The surface that this binder covers is mixed: oily patches lie between basic side chains, with a few acidic groups at the margins. It belongs to a MarR family transcriptional regulator from Actinomycetes, a member of a large family of bacterial DNA-binding proteins, and the sequence shown may be one domain of it. The binder is a nanobody, a single antibody domain that makes contact through three variable loops (CDR1 to CDR3) and parts of its framework. Both chains are numbered sequentially from their first residue, not by an antibody scheme.

Target sequence: MGIVTALVRSTFLVNAVYSESAREHGITMPQGQLLCVLMGRPYGMTELGAVLRLAKSSLTGLVDRTERNGLVRREPDPRDTRAVLVALTPEGKRLAGEFYAETCRRIEQLPAGLDAADRDRLADLLGRVVTDNEVPPVFLDR

Starting nanobody sequence: QVQLQESGGGLVQAGGSLRLSCAASGSLSNTNLAGWYRQAPGKQREFVAISIRDSPIYAGSVKGRFTISRDNAKNTVYLQMNSLEPEDTAVYYCNVLKDDVDYWGQGTQVTVSA

Predicted starting complex, target first:
Amino acid sequence: MGIVTALVRSTFLVNAVYSESAREHGITMPQGQLLCVLMGRPYGMTELGAVLRLAKSSLTGLVDRTERNGLVRREPDPRDTRAVLVALTPEGKRLAGEFYAETCRRIEQLPAGLDAADRDRLADLLGRVVTDNEVPPVFLDR
Amino acid sequence: QVQLQESGGGLVQAGGSLRLSCAASGSLSNTNLAGWYRQAPGKQREFVAISIRDSPIYAGSVKGRFTISRDNAKNTVYLQMNSLEPEDTAVYYCNVLKDDVDYWGQGTQVTVSA
């Protein structure tokens, strides 16, 4: 299997884990991704769209649904009262933490067939690819 | 109601260590989430470390240098900070989520000099 197929199929593998974990926590995969990004800090809508790589209409719908579920809220930016931030509610923080921890646990199991040296090498090489391509902080660093 | 009091902040040279403590006035048993956030001047408060059911999660900038722990018998959350850098200079806040209520301490200043 060449590098192109390996990378493409790896996205399907990781997305499957995300989707199943999200379903078991009563959220959609896009909601799970939104919550994990917001665990780090609140974001403005423009920045959030860039990080999640979502068009404005899709992001607005996602935030609206997630706010309706009581997991996020829009609040004024204390540094610029004309700006609006999206932030986790207390319930959203609890759910985000639980979803993140379980998803990490499942992702850590995926390379179980590799020994420790190969697992560390794979993480180092993928980390270099991610860094060189300036991937946004869509998942907390473990 | 839970009240949180941070301690252990101060001035330290780069490369040094500090240990922050967060004493809770009530039981930390059955808390789902306890953690540390920080806020540098002119920046948003940001995640540093969170303990979820004894599973730690760290911000990438502190992983390998900081360790979160908690002692439910003492109602205390700790943050061990090693290999401190000037970029770690901030007010550090303790946070506990108990019974769906978010509790915050008043913060403790950590200053790392070059």

Most of the site is helical. The target's M39 and G40 lie on one helical stretch, and P90, K93, R94, G97, E98, Y100, A101 and C104 supply the rest of the helical surface. Loop residues R41, P42, L140, D141 and R142 border it. In the starting design, CDR1 and CDR3 lie over the basic pair K93 and R94: the binder's L33 packs against K93, N95 hydrogen-bonds to K93, and D100 and D102 form salt bridges with R94 and K93. CDR2 covers the region around the target's G97, E98, Y100 and L140, while framework residues Q44, F47 and K63 hold the loop side. Every structure and every ranking below is a computed judgement of interface quality, and none has been tested at the bench. Each mutant is compared with the baseline, the best-ranked design up to that point.

The first mutant carries L33->F in CDR1, where the leucine packs against the target's K93. Taken alone, the L33->F mutant is predicted to bind the target more tightly than the baseline, so F33 is carried forward. The phenylalanine still packs against K93, while Y37 gains a hydrogen bond to the backbone of M39 and E46 comes to rest against R41. The likely reason is the larger aromatic surface offered to the lysine.

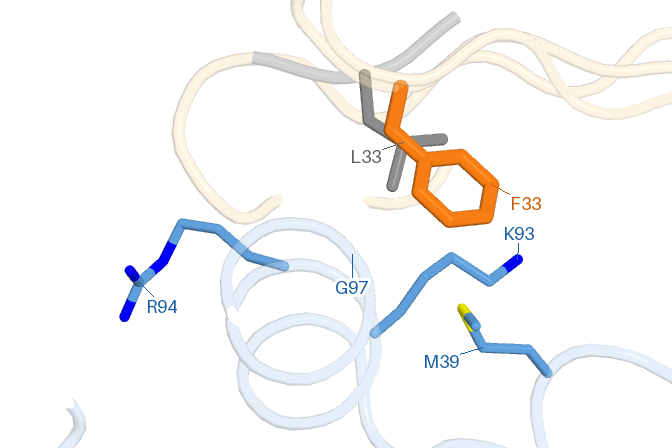
Close-up of L33->F, with the old side chain in gray, the new one in orange and the target's M39, K93, R94 and G97 in blue. Throughout, dashed lines are the polar contacts of just the one model drawn; the discussion ignores those that don't recur across predictions.

The same position changes again in F33->I, which replaces the aromatic ring packed against K93 with a smaller, branched aliphatic chain. Against the target, this mutant is predicted to perform far worse than the baseline, and F33 stays. I33 makes only slight contact with K93 and R94. Y37 now hydrogen-bonds to K93 instead of the backbone of M39, and the packing of E46 on R41 disappears. The loss of size and aromaticity probably explains much of this.

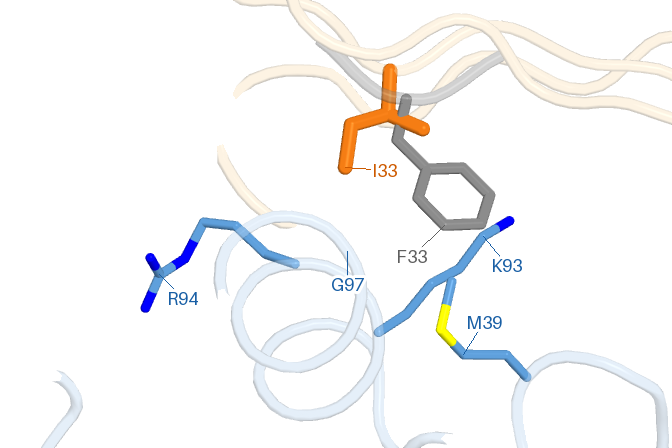
Close-up of F33->I beside the target's M39, K93, R94 and G97.

The next mutant pairs S55->L with P56->T in CDR2. S55 hydrogen-bonds to the target's R142, and P56 only grazes that same residue. S55->L with P56->T on the target: a probable improvement, and both mutations enter the baseline. L55 gives up the hydrogen bond but packs against Y100, A101, C104 and R142, whereas T56 touches as little as the proline did. The new nonpolar contact at position 55 is the likelier source of the gain, although the two mutations are not separated.

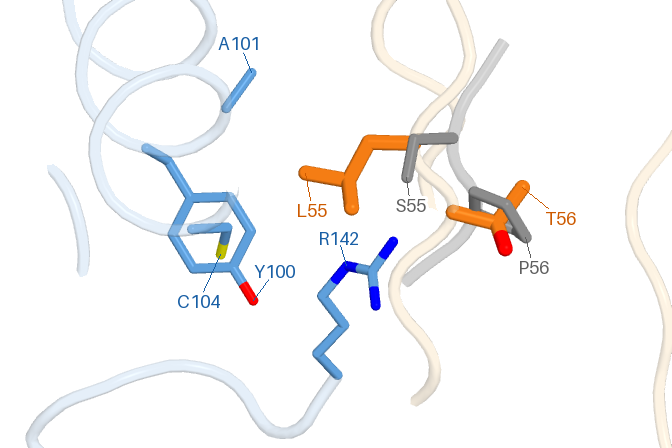
Close-up of S55->L and P56->T beside the target's Y100, A101, C104 and R142.

In CDR3, N95->Y replaces an asparagine that hydrogen-bonds to the target's K93. For N95->Y vs. the baseline, the predicted binding advantage lies with the baseline, by a wide margin, and N95 is kept. The model does not settle on a reliable placement for the tyrosine, so its contacts cannot be read. A plausible reason is that the much bulkier ring does not fit where the compact amide does.

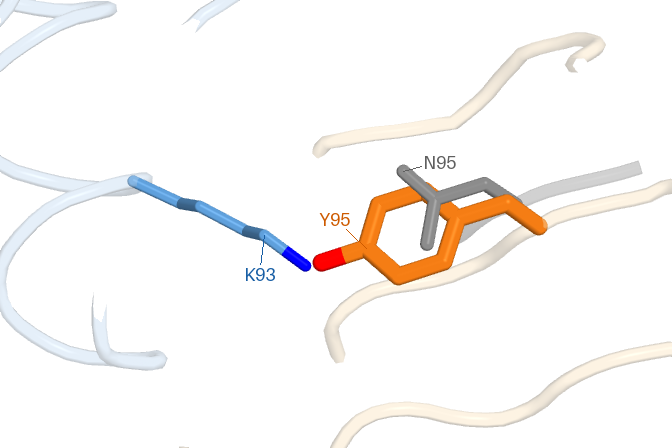
Close-up of N95->Y beside the target's K93.

A triple mutant then combines L55->V, I57->G and D102->G. L55 packs against the target's Y100, A101, C104 and R142; I57 packs against Y100 and L140; D102 packs against P90 and K93 and forms a salt bridge with K93. Taken together, these mutations are predicted to make the nanobody bind the target far less tightly than the baseline, which is unchanged. None of the three new residues is placed with confidence. All three mutations remove side-chain bulk, and one also removes a charge that suits K93, but their shares in the loss cannot be told apart.

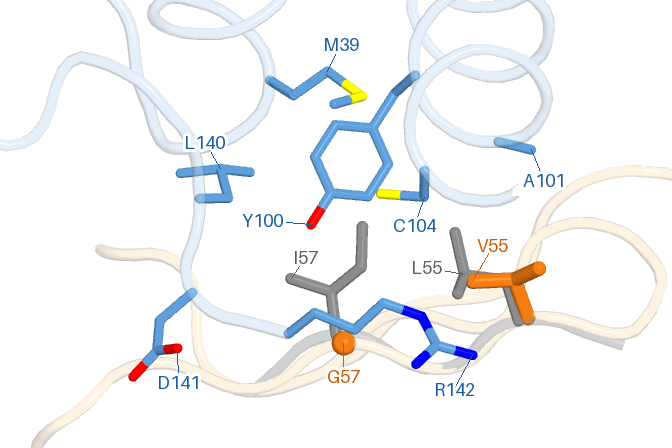
Close-up of L55->V and I57->G, laid onto the earlier design's pose, beside the target's M39, Y100, A101, C104, L140, D141 and R142.

Another triple mutant brings together I52->T, L55->Y and D102->M. I52 packs against the target's G97, L55 covers the patch from Y100 to C104 along with R142, and D102 pairs with K93. Against the target, this mutant is predicted to perform far worse than the baseline, which again stands. The new side chains have no dependable positions in the model. Losing the negative charge opposite K93 may contribute, but the combination does not show which mutation matters most.

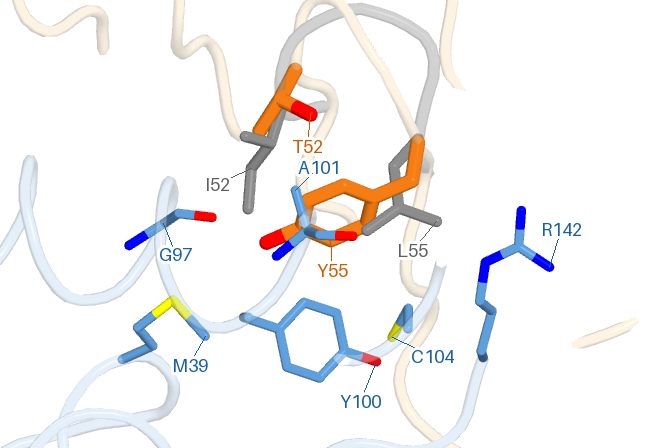
Close-up of I52->T and L55->Y, laid onto the earlier design's pose, beside the target's M39, G97, Y100, A101, C104 and R142.

The next combination is I52->V, Y58->M and D100->Y. I52 packs against the target's G97, Y58 makes marginal contact with D141, and D100 forms a salt bridge with R94. I52->V, Y58->M and D100->Y on the target: a probable and large impairment, so the baseline does not move. The model leaves all three replacements uncertain. The lost acid opposite R94 is a reasonable suspect, but this mutant alone cannot establish it.

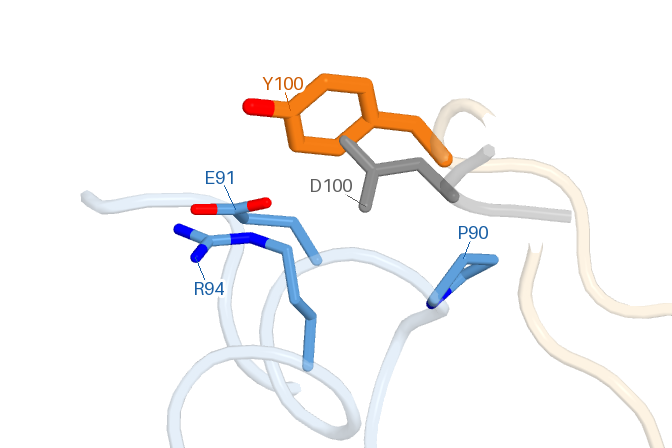
Close-up of D100->Y beside the target's P90, E91 and R94.

A further triple mutant joins F33->W, R53->I and I57->P. F33 packs against the target's K93, R53 has by now only a slight contact with E98, and I57 packs against Y100 and L140. For this mutant vs. the baseline, the predicted binding advantage goes to the mutant, and all three mutations are carried forward. W33 reaches M39 and G97 as well as K93, I53 packs against E98 and A101, and P57 keeps both of its predecessor's contacts. Elsewhere, I52 now also packs against Y100, and Y58 forms a backbone-to-backbone hydrogen bond with D141. Greater nonpolar coverage probably helps, though the credit cannot be divided among the three.

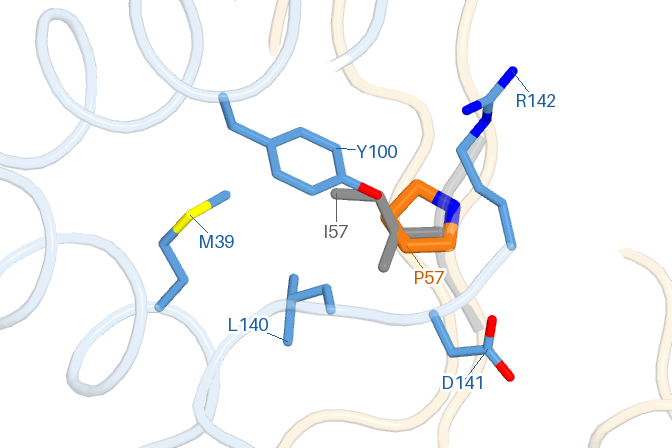
Close-up of I57->P beside the target's M39, Y100, L140, D141 and R142.

Two of those positions change in the mutant W33->L with P57->I. W33 packs against the target's M39, K93 and G97, and P57 against Y100 and L140. Taken together, W33->L and P57->I are predicted to make the nanobody bind the target far less tightly than the baseline, which retains W33 and P57. L33 touches only K93, while I57 keeps the proline's two contacts. The hydrogen bond from Y37 to the backbone of M39, the packing of I53 on A101 and the backbone bond at Y58 are all lost. The smaller side chain at position 33 is a likely contributor, but the pair leaves the role of position 57 open.

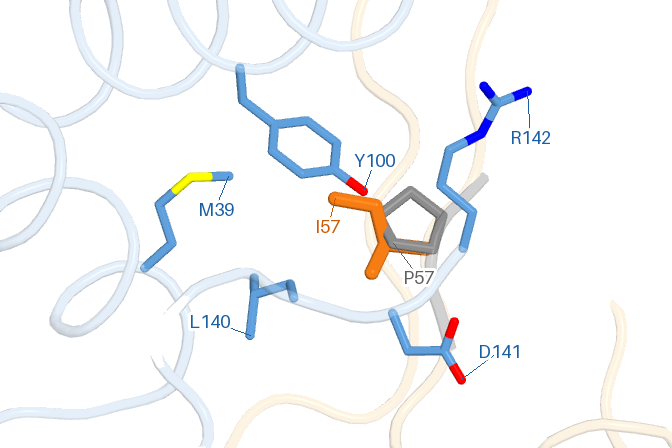
Close-up of P57->I beside the target's M39, Y100, L140, D141 and R142.

L97->Q tests a CDR3 leucine that packs against the target's P90, K93 and R94. Against the target, the L97->Q mutant is predicted to perform far worse than the baseline, and L97 remains. The glutamine has no trustworthy placement. Its polar amide probably makes a poor substitute for a nonpolar side chain packed against P90.

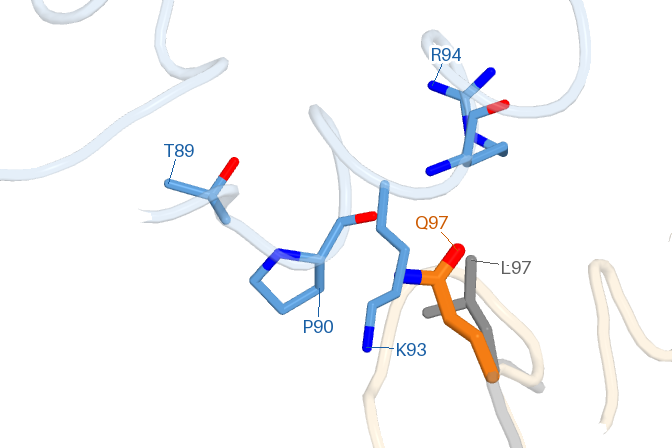
Close-up of L97->Q, laid onto the earlier design's pose, beside the target's T89, P90, K93 and R94.

The same mutation returns alongside P57->E and N95->L. P57 packs against the target's Y100 and L140, N95 hydrogen-bonds to K93, and L97 packs as before. P57->E, N95->L and L97->Q on the target: a probable, large impairment, with the baseline retained. No new side chain is confidently placed. L97->Q is already predicted to be damaging alone, so this mutant says little about what the other two mutations add.

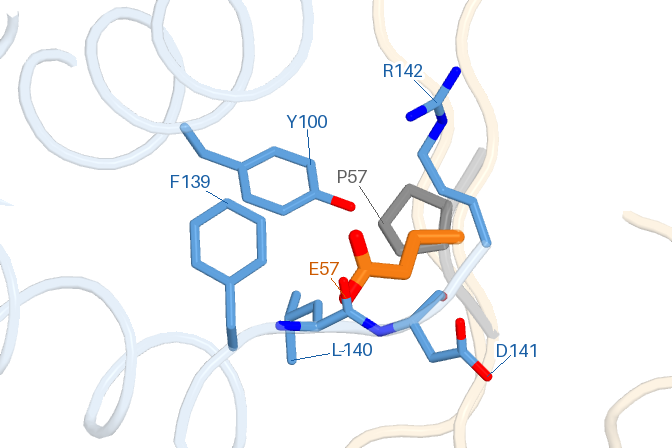
Close-up of P57->E, laid onto the earlier design's pose, beside the target's Y100, F139, L140, D141 and R142.

D100->Y now appears as a single mutation, replacing the aspartate that forms a salt bridge with the target's R94. For D100->Y vs. the baseline, the predicted binding advantage rests heavily with the baseline, so D100 stays. The tyrosine's position is unresolved. The simplest inference is that a neutral ring cannot replace the acid's charge pairing with arginine.

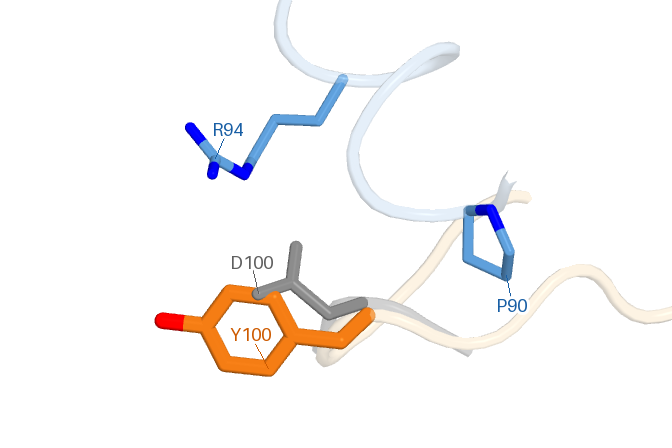
Close-up of D100->Y, laid onto the earlier design's pose, beside the target's P90 and R94.

The next triple mutant contains W33->H, P57->W and N95->W. W33 packs against the target's M39, K93 and G97, P57 against Y100 and L140, and N95 hydrogen-bonds to K93. Taken together, these mutations give a predicted binding far weaker than that of the baseline, which is kept. None of the replacements has a firm pose. Histidine offers less nonpolar surface than tryptophan, and a tryptophan at position 95 is much larger than asparagine, but the individual effects remain mixed.

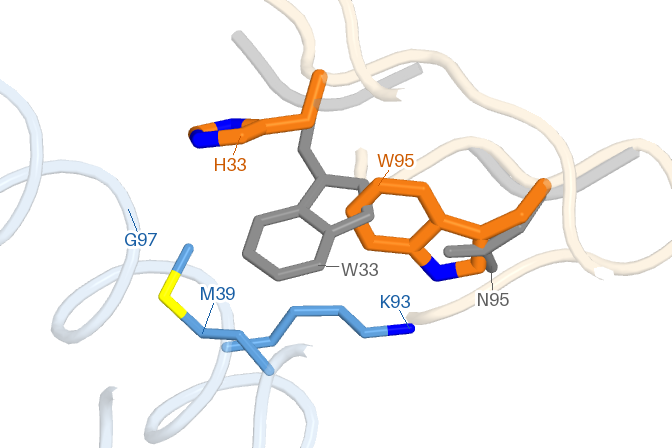
Close-up of W33->H and N95->W, laid onto the earlier design's pose, beside the target's M39, K93 and G97.

L97->W keeps position 97 nonpolar but enlarges it, starting from a leucine packed against the target's P90, K93 and R94. Against the target, the L97->W mutant is predicted to perform far worse than the baseline, and the leucine is retained. W97 preserves all three packing contacts and adds a hydrogen bond to the backbone of P90. However, the neighboring D100 loses its salt bridge with R94 and sits near the like-charged E91. The extra bulk probably costs more than its added contact returns.

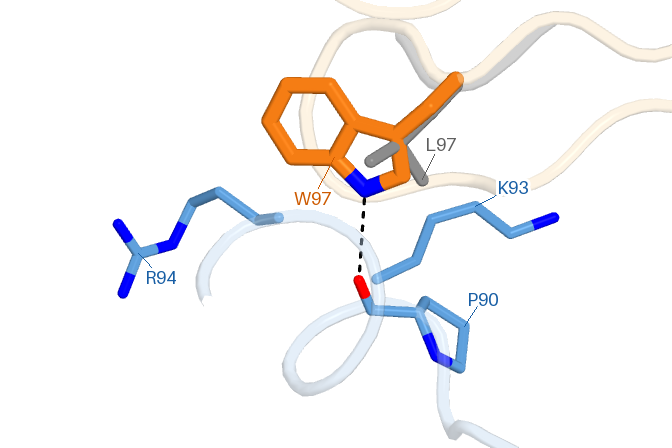
Close-up of L97->W beside the target's P90, K93 and R94.

D100->T places a small, neutral, polar residue where the aspartate pairs with the target's R94. D100->T on the target: a probable impairment, and a large one, so D100 persists. T100 makes only faint contact with P90, E91 and R94, and the salt bridge is gone. I53 also loses its packing on A101, and L55 its packing on R142. The missing negative charge is the likely cause.

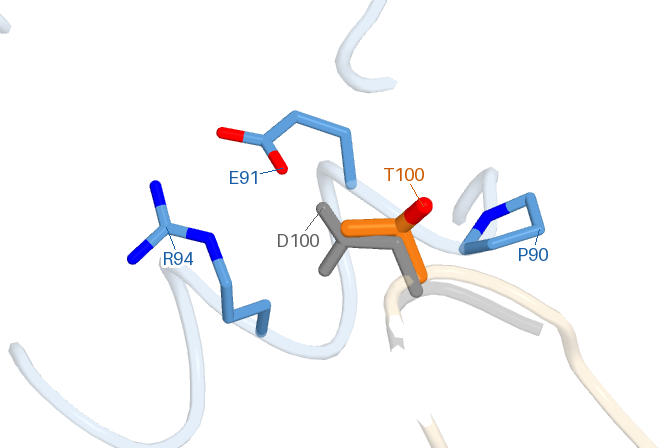
Close-up of D100->T beside the target's P90, E91 and R94.

W33->D puts an acid in place of the tryptophan that packs against the target's M39, K93 and G97. For W33->D vs. the baseline, the predicted binding advantage is strongly the baseline's, and W33 is kept. D33 barely reaches K93 and G97 and forms no salt bridge with the lysine. Y37 exchanges its hydrogen bond to the backbone of M39 for one to K93, and packing by I53 and L55 shrinks. The loss of a large nonpolar surface probably outweighs any benefit from the added charge.

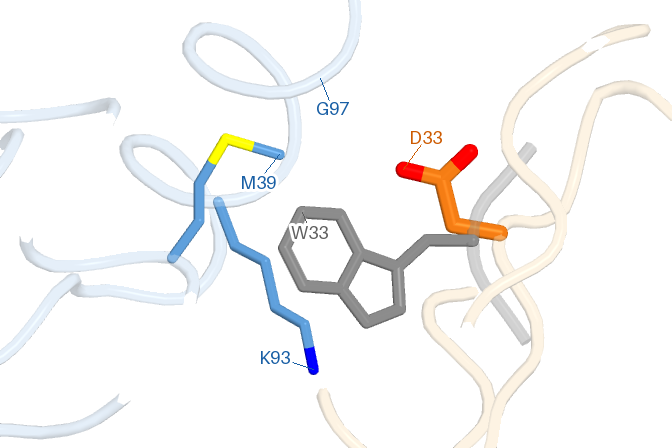
Close-up of W33->D beside the target's M39, K93 and G97.

In CDR2, L55->S is combined with P57->I. L55 packs against the target's Y100, A101, C104 and R142, and P57 against Y100 and L140. Taken together, L55->S and P57->I are predicted to make the nanobody bind less tightly than the baseline, a plain rather than a large loss, and the baseline holds. S55 touches only Y100, while I57 repeats the proline's contacts. I52 no longer packs against Y100, nor D102 against P90. The small polar serine probably gives up useful nonpolar contact, although the change at position 57 may also matter.

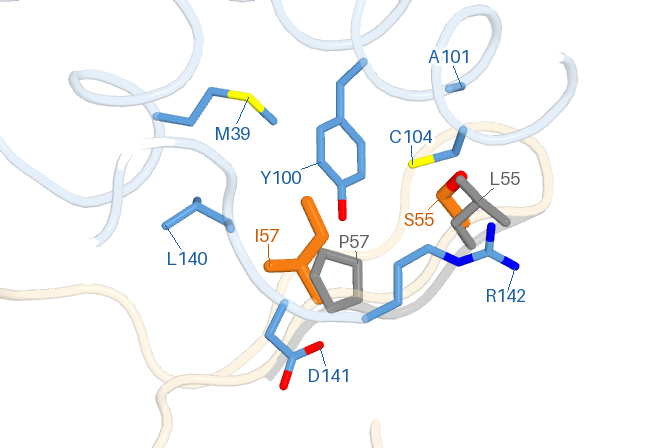
Close-up of L55->S and P57->I beside the target's M39, Y100, A101, C104, L140, D141 and R142.

I50->W enlarges a CDR2 residue that only brushes the target's M39 and L140. Against the target, the I50->W mutant is predicted to perform far worse than the baseline, so I50 remains. W50 packs firmly against both M39 and L140, and K63 gains packing on D141. Against this, Y37 loses its hydrogen bond to the backbone of M39 and D102 its packing on K93. These contacts do not fully explain so large a drop; crowding by the bulky ring is one possibility.

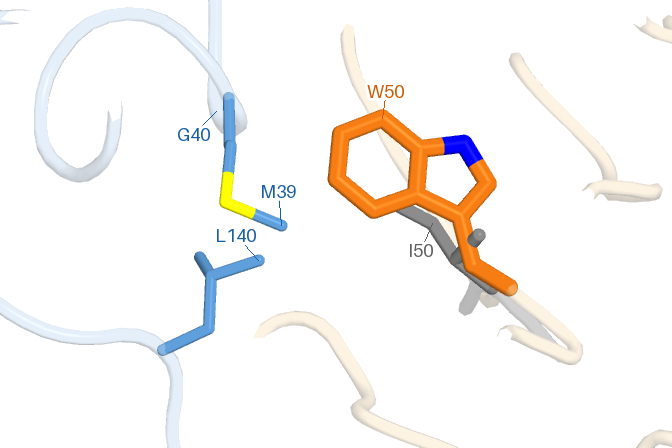
Close-up of I50->W beside the target's M39, G40 and L140.

The overall best design is therefore the triple mutant with W33, I53 and P57, built on the earlier L55 and T56. It is predicted to be far better than the starting nanobody, and its modelled interface is confident.

Final nanobody sequence: QVQLQESGGGLVQAGGSLRLSCAASGSLSNTNWAGWYRQAPGKQREFVAISIIDLTPYAGSVKGRFTISRDNAKNTVYLQMNSLEPEDTAVYYCNVLKDDVDYWGQGTQVTVSA

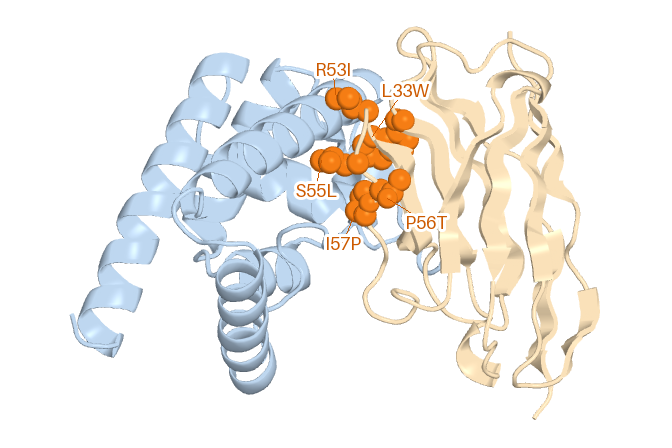
The whole final complex, with the target in pale blue, the binder in pale orange and the side chains that differ from the start as orange spheres.

The predictions favor a binder that combines broad nonpolar contact with well-placed acids. At position 33, they favor a large aromatic side chain over the target's M39, K93 and G97: phenylalanine improves on leucine, and isoleucine and aspartate each fail as single mutations. Tryptophan ranks best there, but it arrives with two other mutations. Position 55 appears to suit leucine against Y100, A101 and C104, though every test of it is part of a combination. Isoleucine at 53 and proline at 57 belong to the best design, without proof of their separate value.

In CDR3, the clearest requirement is an aspartate at position 100 to pair with the target's R94, since both neutral replacements tested alone are predicted to be far worse. Position 97 favors leucine, which is nonpolar but not oversized: glutamine and tryptophan both fail there alone. Asparagine at 95 suits K93 better than tyrosine does, and D102 is best kept for its salt bridge with K93, though its replacements are tested only in groups. The main things to avoid are losing the acid opposite R94, putting small or charged residues at position 33, and adding bulk at positions 50, 95 or 97 merely to gain contact. The mutants at 50 and 97 show why: a larger side chain can touch more of the target and still be predicted to weaken the interface as a whole.